# Mutating a minibinder against an Actinomycetes globin

The target was a globin domain-containing protein from Actinomycetes.

Target sequence: MDKQILEESLASVGLPDDGLTVRFYEILFERYPDVEPMFQRDNKVQAAMLRTAIVSVIDNLDDGEWLTTNLESLGQRHAAMGVTAPMYEAVGECMIAAMTEIGGDAWTPAMTREWGEALSAVSALMLAGYPHT

Starting binder: HLSPPMFWLYVSLSLLAFIVHAKAHKIRKKIGSPEEAEAEIKKVAYRLFREWYNYYRDRIKRYGVSEEETWRIFMEQLNQ

Predicted structure:
Amino acid sequence: MDKQILEESLASVGLPDDGLTVRFYEILFERYPDVEPMFQRDNKVQAAMLRTAIVSVIDNLDDGEWLTTNLESLGQRHAAMGVTAPMYEAVGECMIAAMTEIGGDAWTPAMTREWGEALSAVSALMLAGYPHT
Amino acid sequence: HLSPPMFWLYVSLSLLAFIVHAKAHKIRKKIGSPEEAEAEIKKVAYRLFREWYNYYRDRIKRYGVSEEETWRIFMEQLNQ
């Protein structure tokens, strides 16, 4: 996982505003319409919070203990809400699609690979927080 | 299982709690005194909650949830 590629690609598609996460929700609701009622209308502040959370994860990529603790805790909370493993896959798919669309000609296969690895690692840490049945 | 309004409320507050934890991590590195760091973290958590709640106040009241209960849920998420 290349932190520099993640930081540089996010800066190019996720700045100057919340456009990336707004587009992410649009793609998510288009591809997975059954989830839209759970997120309600008016997603602007929620999109800003999601962007802030993504930046926070990248800022702490060099602190595996903090990431593990906090992403497992976040996963426990998602489990209590009924979020399932396929939802993490859908979120990852739609996030990469949004980045690819916004990045256009500047978006490279290496960026897709690095974000795919990063999102899979985050999902795995969150799922590790899920209770065993 | 949660109704869609309650799912939204819990997901939103859970994400807010994660953001507070990320800010707390930076504060603890910057402020050497544990007592001063924790006081600053409490101020940040309250400020972020107020900003979020002020934006969504009418929605949350329409769902039948008081500000007190919303704060209690947030603190529950933050302290997990």

All structures and outcomes here came from computed predictions of the interface, not from measurements of affinity.

## Step 1: p.Tyr10His, p.Leu15Ile and p.Tyr56Trp

Together, p.Tyr10His, p.Leu15Ile and p.Tyr56Trp scored far below the parent sequence, the best design so far. Binder positions 10 and 15 still touched target Met81 and Met49, respectively. Trp56 stayed against target Val45 but lost the tyrosine's hydrogen bond to the target Gln46 backbone. No single mutation could be blamed, and all were discarded.

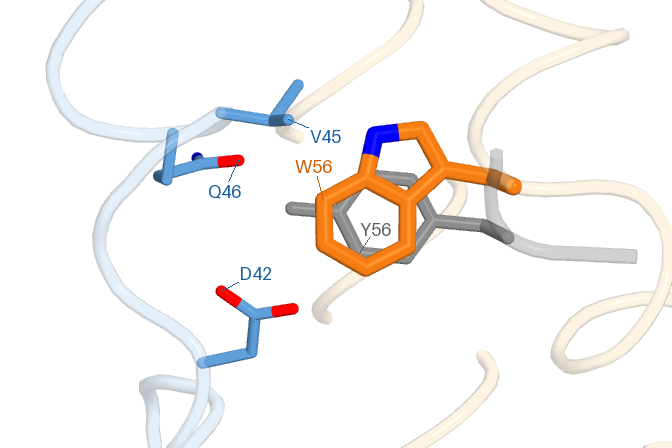
The p.Tyr56Trp site, with the old side chain gray, the new one orange, and target Asp42, Val45 and Gln46 blue. These views use one predicted model apiece and draw its polar contacts as dashes; some don't hold up in repeat predictions, and the text doesn't count them.

## Step 2: p.Phe7Trp

The mutation p.Phe7Trp left predicted binding about unchanged and was not kept. The larger ring retained target Met38, Met81 and Val83, reached Phe39 and hydrogen-bonded to the Met81 backbone. These additions brought no evident benefit.

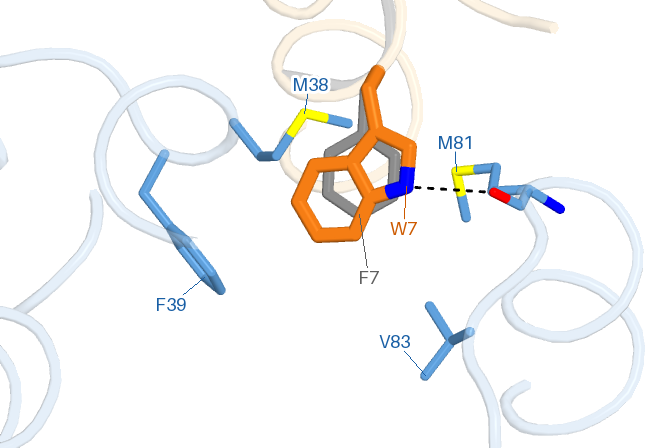
The mutation p.Phe7Trp among target Met38, Phe39, Met81 and Val83.

## Step 3: p.Ile19Trp

On its own, p.Ile19Trp was predicted to impair binding severely, so isoleucine stayed. Both side chains lay against target Met49 and Thr52, leaving the drop unexplained by contacts. The bulky indole may have fitted poorly between the binder's first helix and the target.

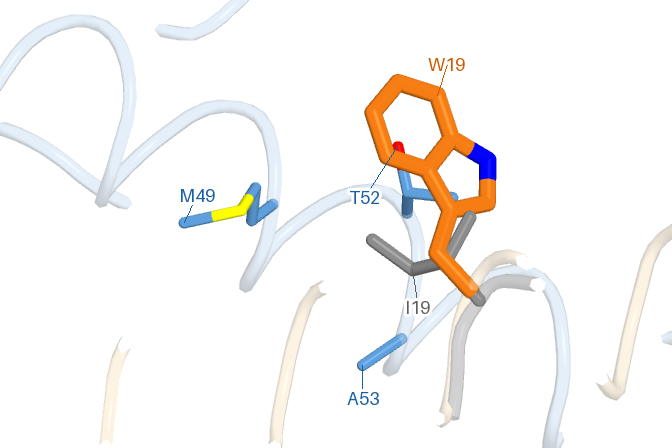
The p.Ile19Trp site beside target Met49, Thr52 and Ala53.

## Step 4: p.Met6Gln

With p.Met6Gln, the design scored about level with the parent sequence, which was retained. Neither residue at this first-helix position made lasting contact with the target, probably explaining why a polar amide was tolerated.

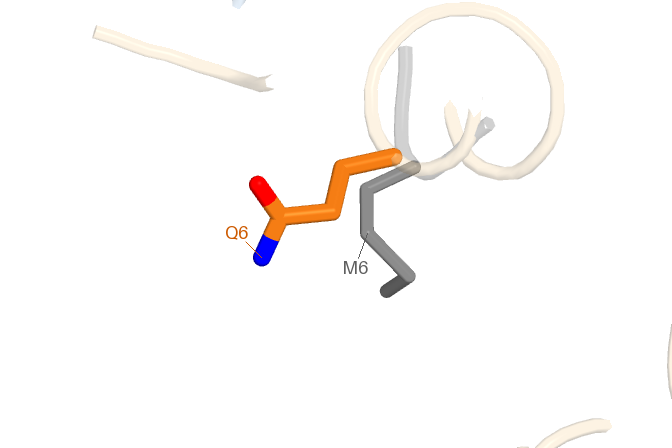
The p.Met6Gln site, with no target residue near enough to draw.

## Step 5: p.His25Tyr

The mutation p.His25Tyr was predicted to diminish binding and was dropped. Like histidine, tyrosine hydrogen-bonded to target Asp63 and rested against Trp66, and it also reached target Asn60. The contacts did not account for the decline, although the smaller ring may have suited this spot better.

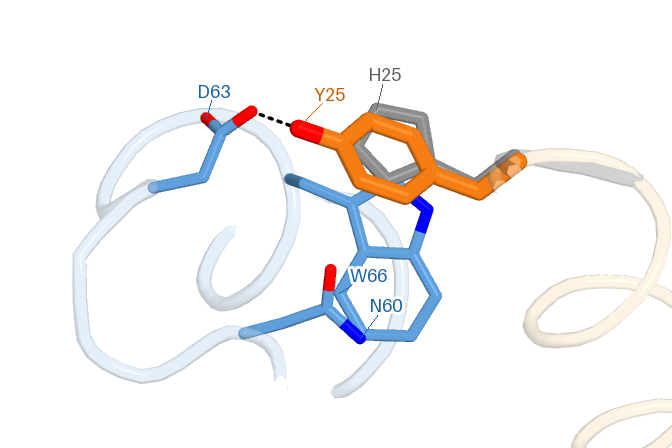
The mutation p.His25Tyr near target Asn60, Asp63 and Trp66.

## Step 6: p.Phe7Val

Predicted binding held roughly steady with p.Phe7Val, which was not adopted. Valine kept target Met38 but no longer reached Met81 or Val83, while binder Trp8 picked up Met38. Considered alongside step 2, this suggested that position 7 accepted hydrophobic side chains of quite different sizes.

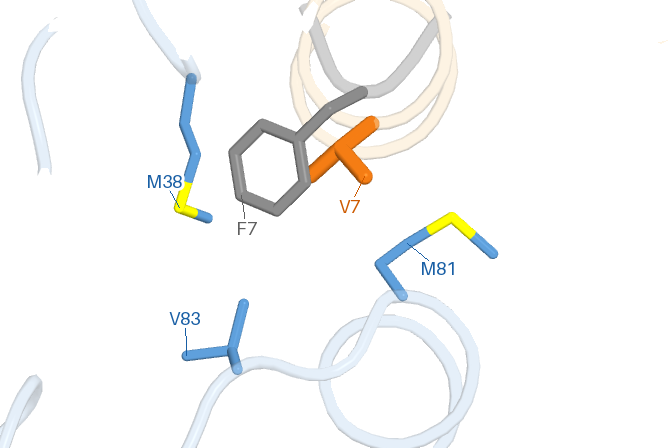
The p.Phe7Val site with target Met38, Met81 and Val83.

## Step 7: p.Ser12Thr

The p.Ser12Thr variant scored about the same as the parent sequence and was set aside. Serine had only grazed target Gln46 and Met49. Threonine, with its extra methyl group, settled against Met49, apparently too small an addition to matter.

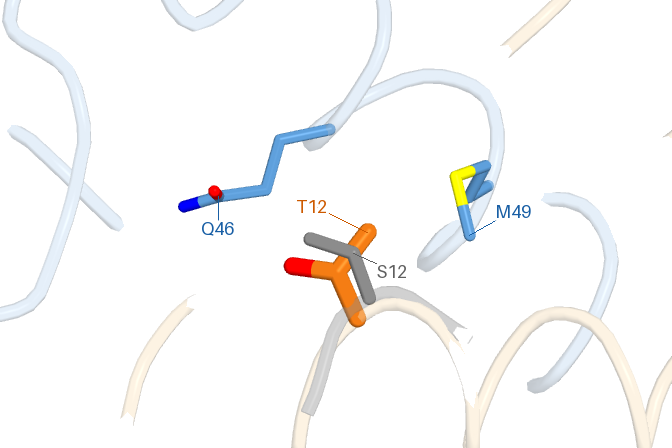
The mutation p.Ser12Thr beside target Gln46 and Met49.

## Step 8: p.Val11Phe

The mutation p.Val11Phe was predicted to boost binding and entered the parent sequence. From the first helix, valine had touched only target Met81, whereas phenylalanine also reached Phe39 and His78. The longer side chain plausibly filled space that valine had left open. Elsewhere, binder Arg59 gained a salt bridge to target Asp42, while binder Tyr56 and Arg59 lost hydrogen bonds to the target backbone.

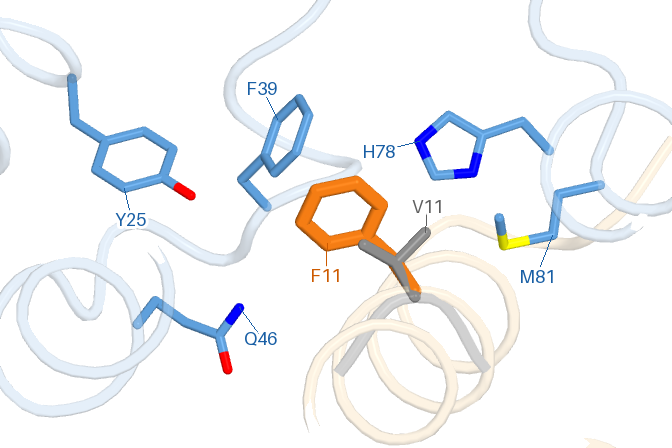
The p.Val11Phe site among target Tyr25, Phe39, Gln46, His78 and Met81.

## Step 9: p.His21Asn, p.Lys23Leu and p.Gln77Met

In combination, p.His21Asn, p.Lys23Leu and p.Gln77Met were predicted to improve binding, and all were carried forward. Binder position 21 still only brushed target Trp66 and Asn70, and position 23 remained without a stable partner. In the third helix, binder Met77 lay against target Arg77 without the hydrogen bonds glutamine had made. Methionine may have suited the arginine's aliphatic stretch, but its contribution was never isolated.

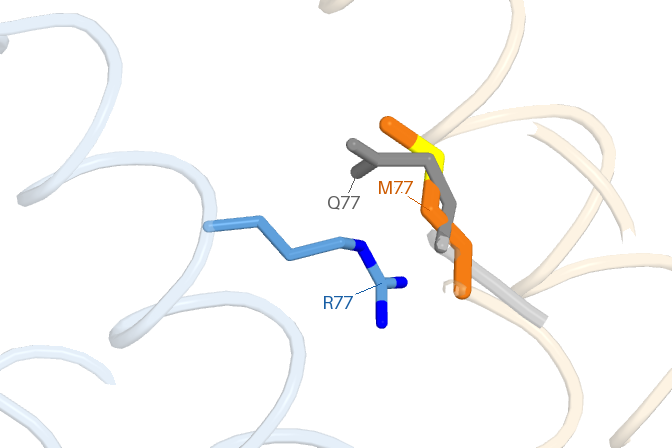
The binder mutation p.Gln77Met next to target Arg77.

## Step 10: p.Ser14Glu, p.Leu15Tyr and p.Trp52Phe

The set p.Ser14Glu, p.Leu15Tyr and p.Trp52Phe was predicted to diminish binding sharply and was rejected. Glu14 lost serine's hydrogen bonds to target Arg77 and bonded to His78 instead. Tyr15 left target Met49 and Leu50 for Ala53, Leu74 and His78, and binder Phe52 scarcely reached Met49, which tryptophan had covered. Poorer coverage of that methionine or polar groups in greasy surroundings could each have contributed.

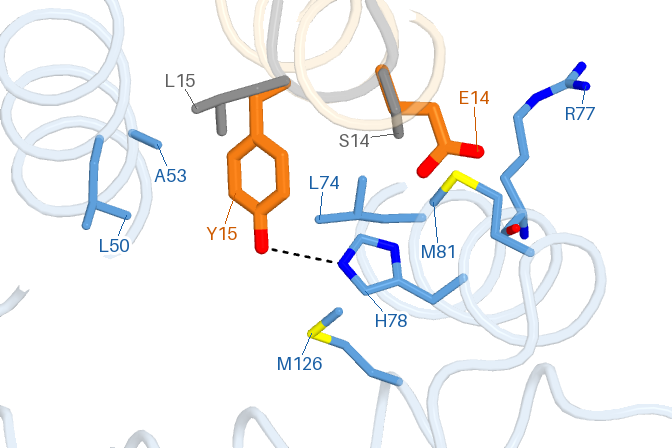
The mutations p.Leu15Tyr and p.Ser14Glu with target residues including Leu50, Ala53, Leu74, Arg77 and His78.

## Step 11: p.Leu2Ala

With p.Leu2Ala, the design scored below the parent sequence, so leucine remained. From the binder's N-terminal loop, leucine had leaned on target Met81, while alanine made no lasting contact. Losing this hydrophobic pairing was a likely cause.

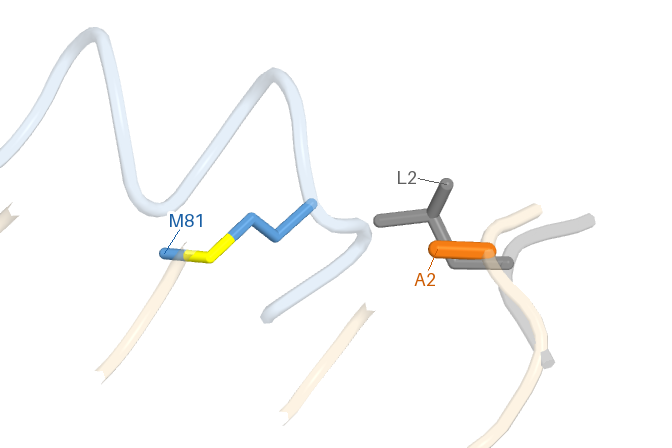
The p.Leu2Ala site and target Met81.

## Step 12: p.Tyr55Thr

Little changed in predicted binding with p.Tyr55Thr, and the parent sequence stood. Tyrosine in the second helix had rested on target Val45, which threonine hardly reached. That ring contact therefore seemed dispensable.

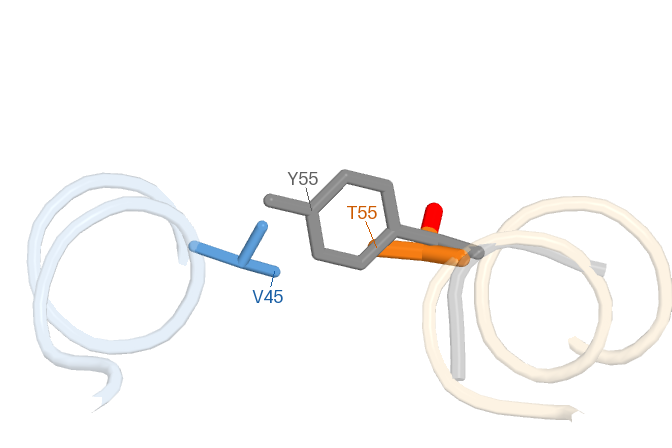
The mutation p.Tyr55Thr near target Val45.

## Step 13: p.Leu2Ile

The p.Leu2Ile variant scored roughly on a par with the parent sequence and was not kept. Isoleucine preserved the contact with target Met81 that alanine had lost. Hydrophobic reach apparently mattered more here than where the side chain branched.

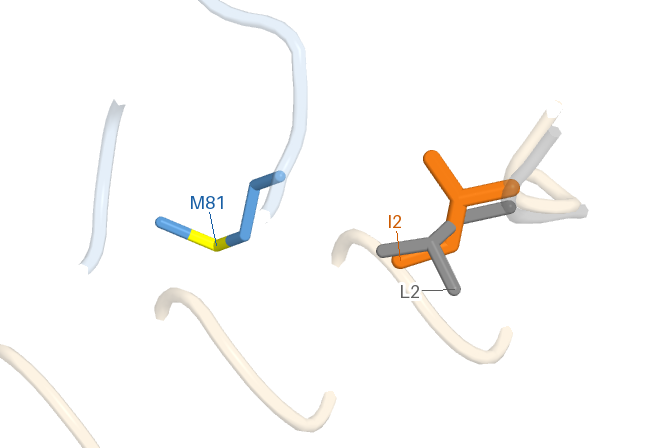
The p.Leu2Ile site and target Met81.

## Step 14: p.Phe11Gln

The mutation p.Phe11Gln was about neutral for predicted binding, and phenylalanine stayed. Glutamine lost target His78 but kept Phe39 and Met81 and hydrogen-bonded to Gln46. Since both residues reached Phe39 and valine had not, length may have counted for more than aromatic character.

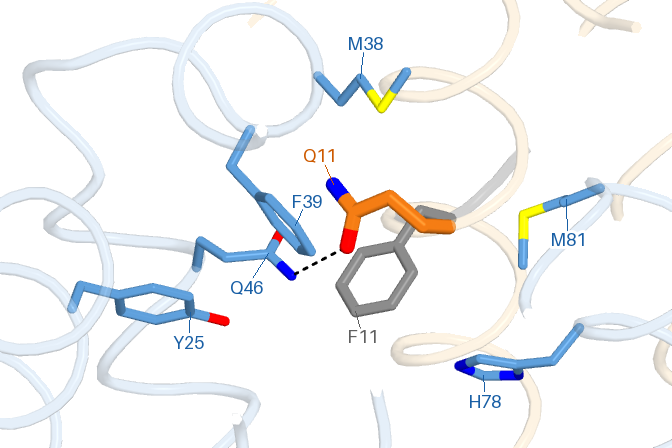
The mutation p.Phe11Gln among target residues including Phe39, Gln46, His78 and Met81.

## Step 15: p.Lys30Ala

After p.Lys30Ala, the design scored about level with the parent sequence and did not replace it. Neither residue, late in the first helix, engaged the target steadily, so the lysine's charge appeared unimportant to the interface.

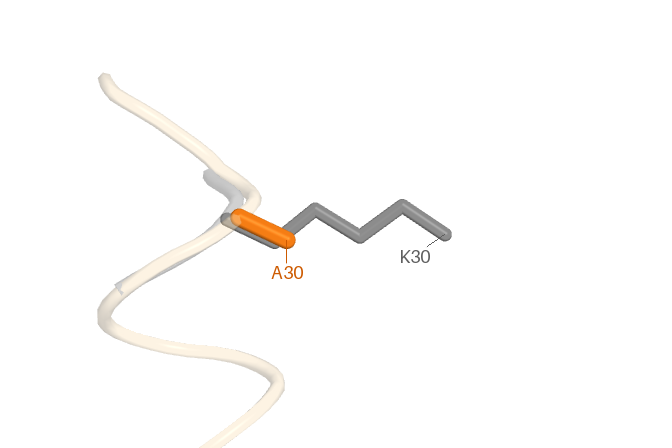
The p.Lys30Ala site, with no target residue close enough to show.

## Step 16: p.Ser14Asp, p.Phe18His and p.His25Phe

Combined, p.Ser14Asp, p.Phe18His and p.His25Phe scored far below the parent sequence and were discarded. Binder Phe18 had nestled among target Ala53, Val57, Trp66, Asn70, Leu71 and Leu74; histidine kept only Ala53 and hydrogen-bonded to target Ser56. Binder Asp14 traded serine's hydrogen bonds with target Arg77 for a salt bridge, and binder Phe25 lost the hydrogen bond to target Asp63. Vacating the largely hydrophobic pocket was a plausible cause, though the mutations were not separated.

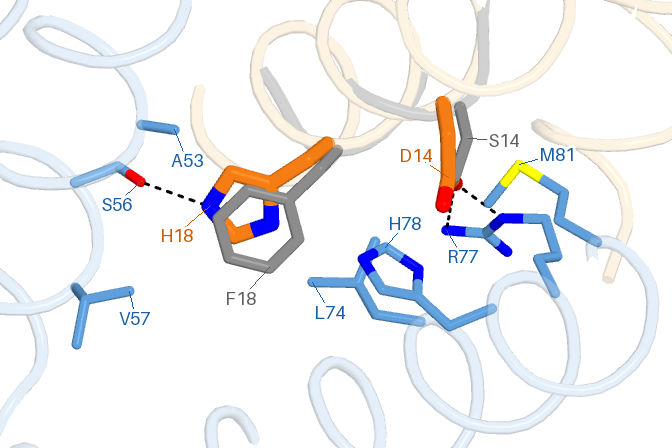
The mutations p.Phe18His and p.Ser14Asp with target residues including Ala53, Ser56, Val57, Leu74, Arg77 and His78.

## The final design and what the predictions favored

The best design came from step 9 and scored far above the start. It carried p.Val11Phe, p.His21Asn, p.Lys23Leu and p.Gln77Met.

Final binder: HLSPPMFWLYFSLSLLAFIVNALAHKIRKKIGSPEEAEAEIKKVAYRLFREWYNYYRDRIKRYGVSEEETWRIFMEMLNQ

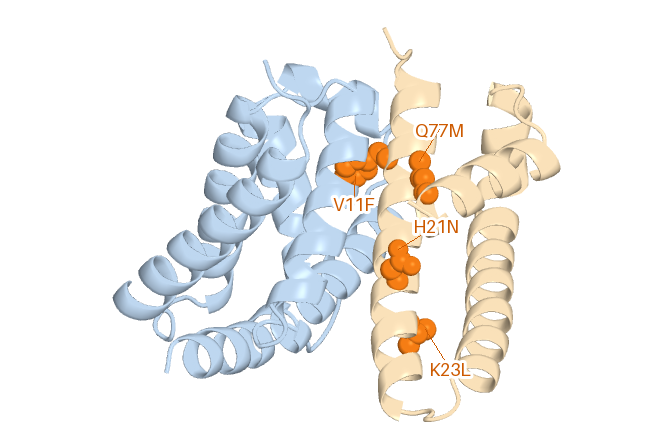
The whole final complex, with the target pale blue, the binder pale orange and side chains that differ from the start as orange spheres.

The predictions favored a largely hydrophobic face on the binder's first helix. Position 11 did best with a side chain long enough to reach target Phe39, and loop position 2 with leucine or isoleucine against target Met81. Isoleucine was strongly preferred to tryptophan at binder position 19, and histidine was preferred to tyrosine at 25.

Evidence from combined mutations was less certain. It favored binder Phe18 in the pocket by target Trp66, binder Leu15 and Trp52 over target Met49, and binder Ser14 and Met77 against target Arg77. Binder positions 6, 7, 12, 30 and 55 tolerated the substitutions tried.

The predictions argued against shortening position 2, enlarging 19 or 25 and, more tentatively, placing an acid at 14 or a polar ring at 15 or 18.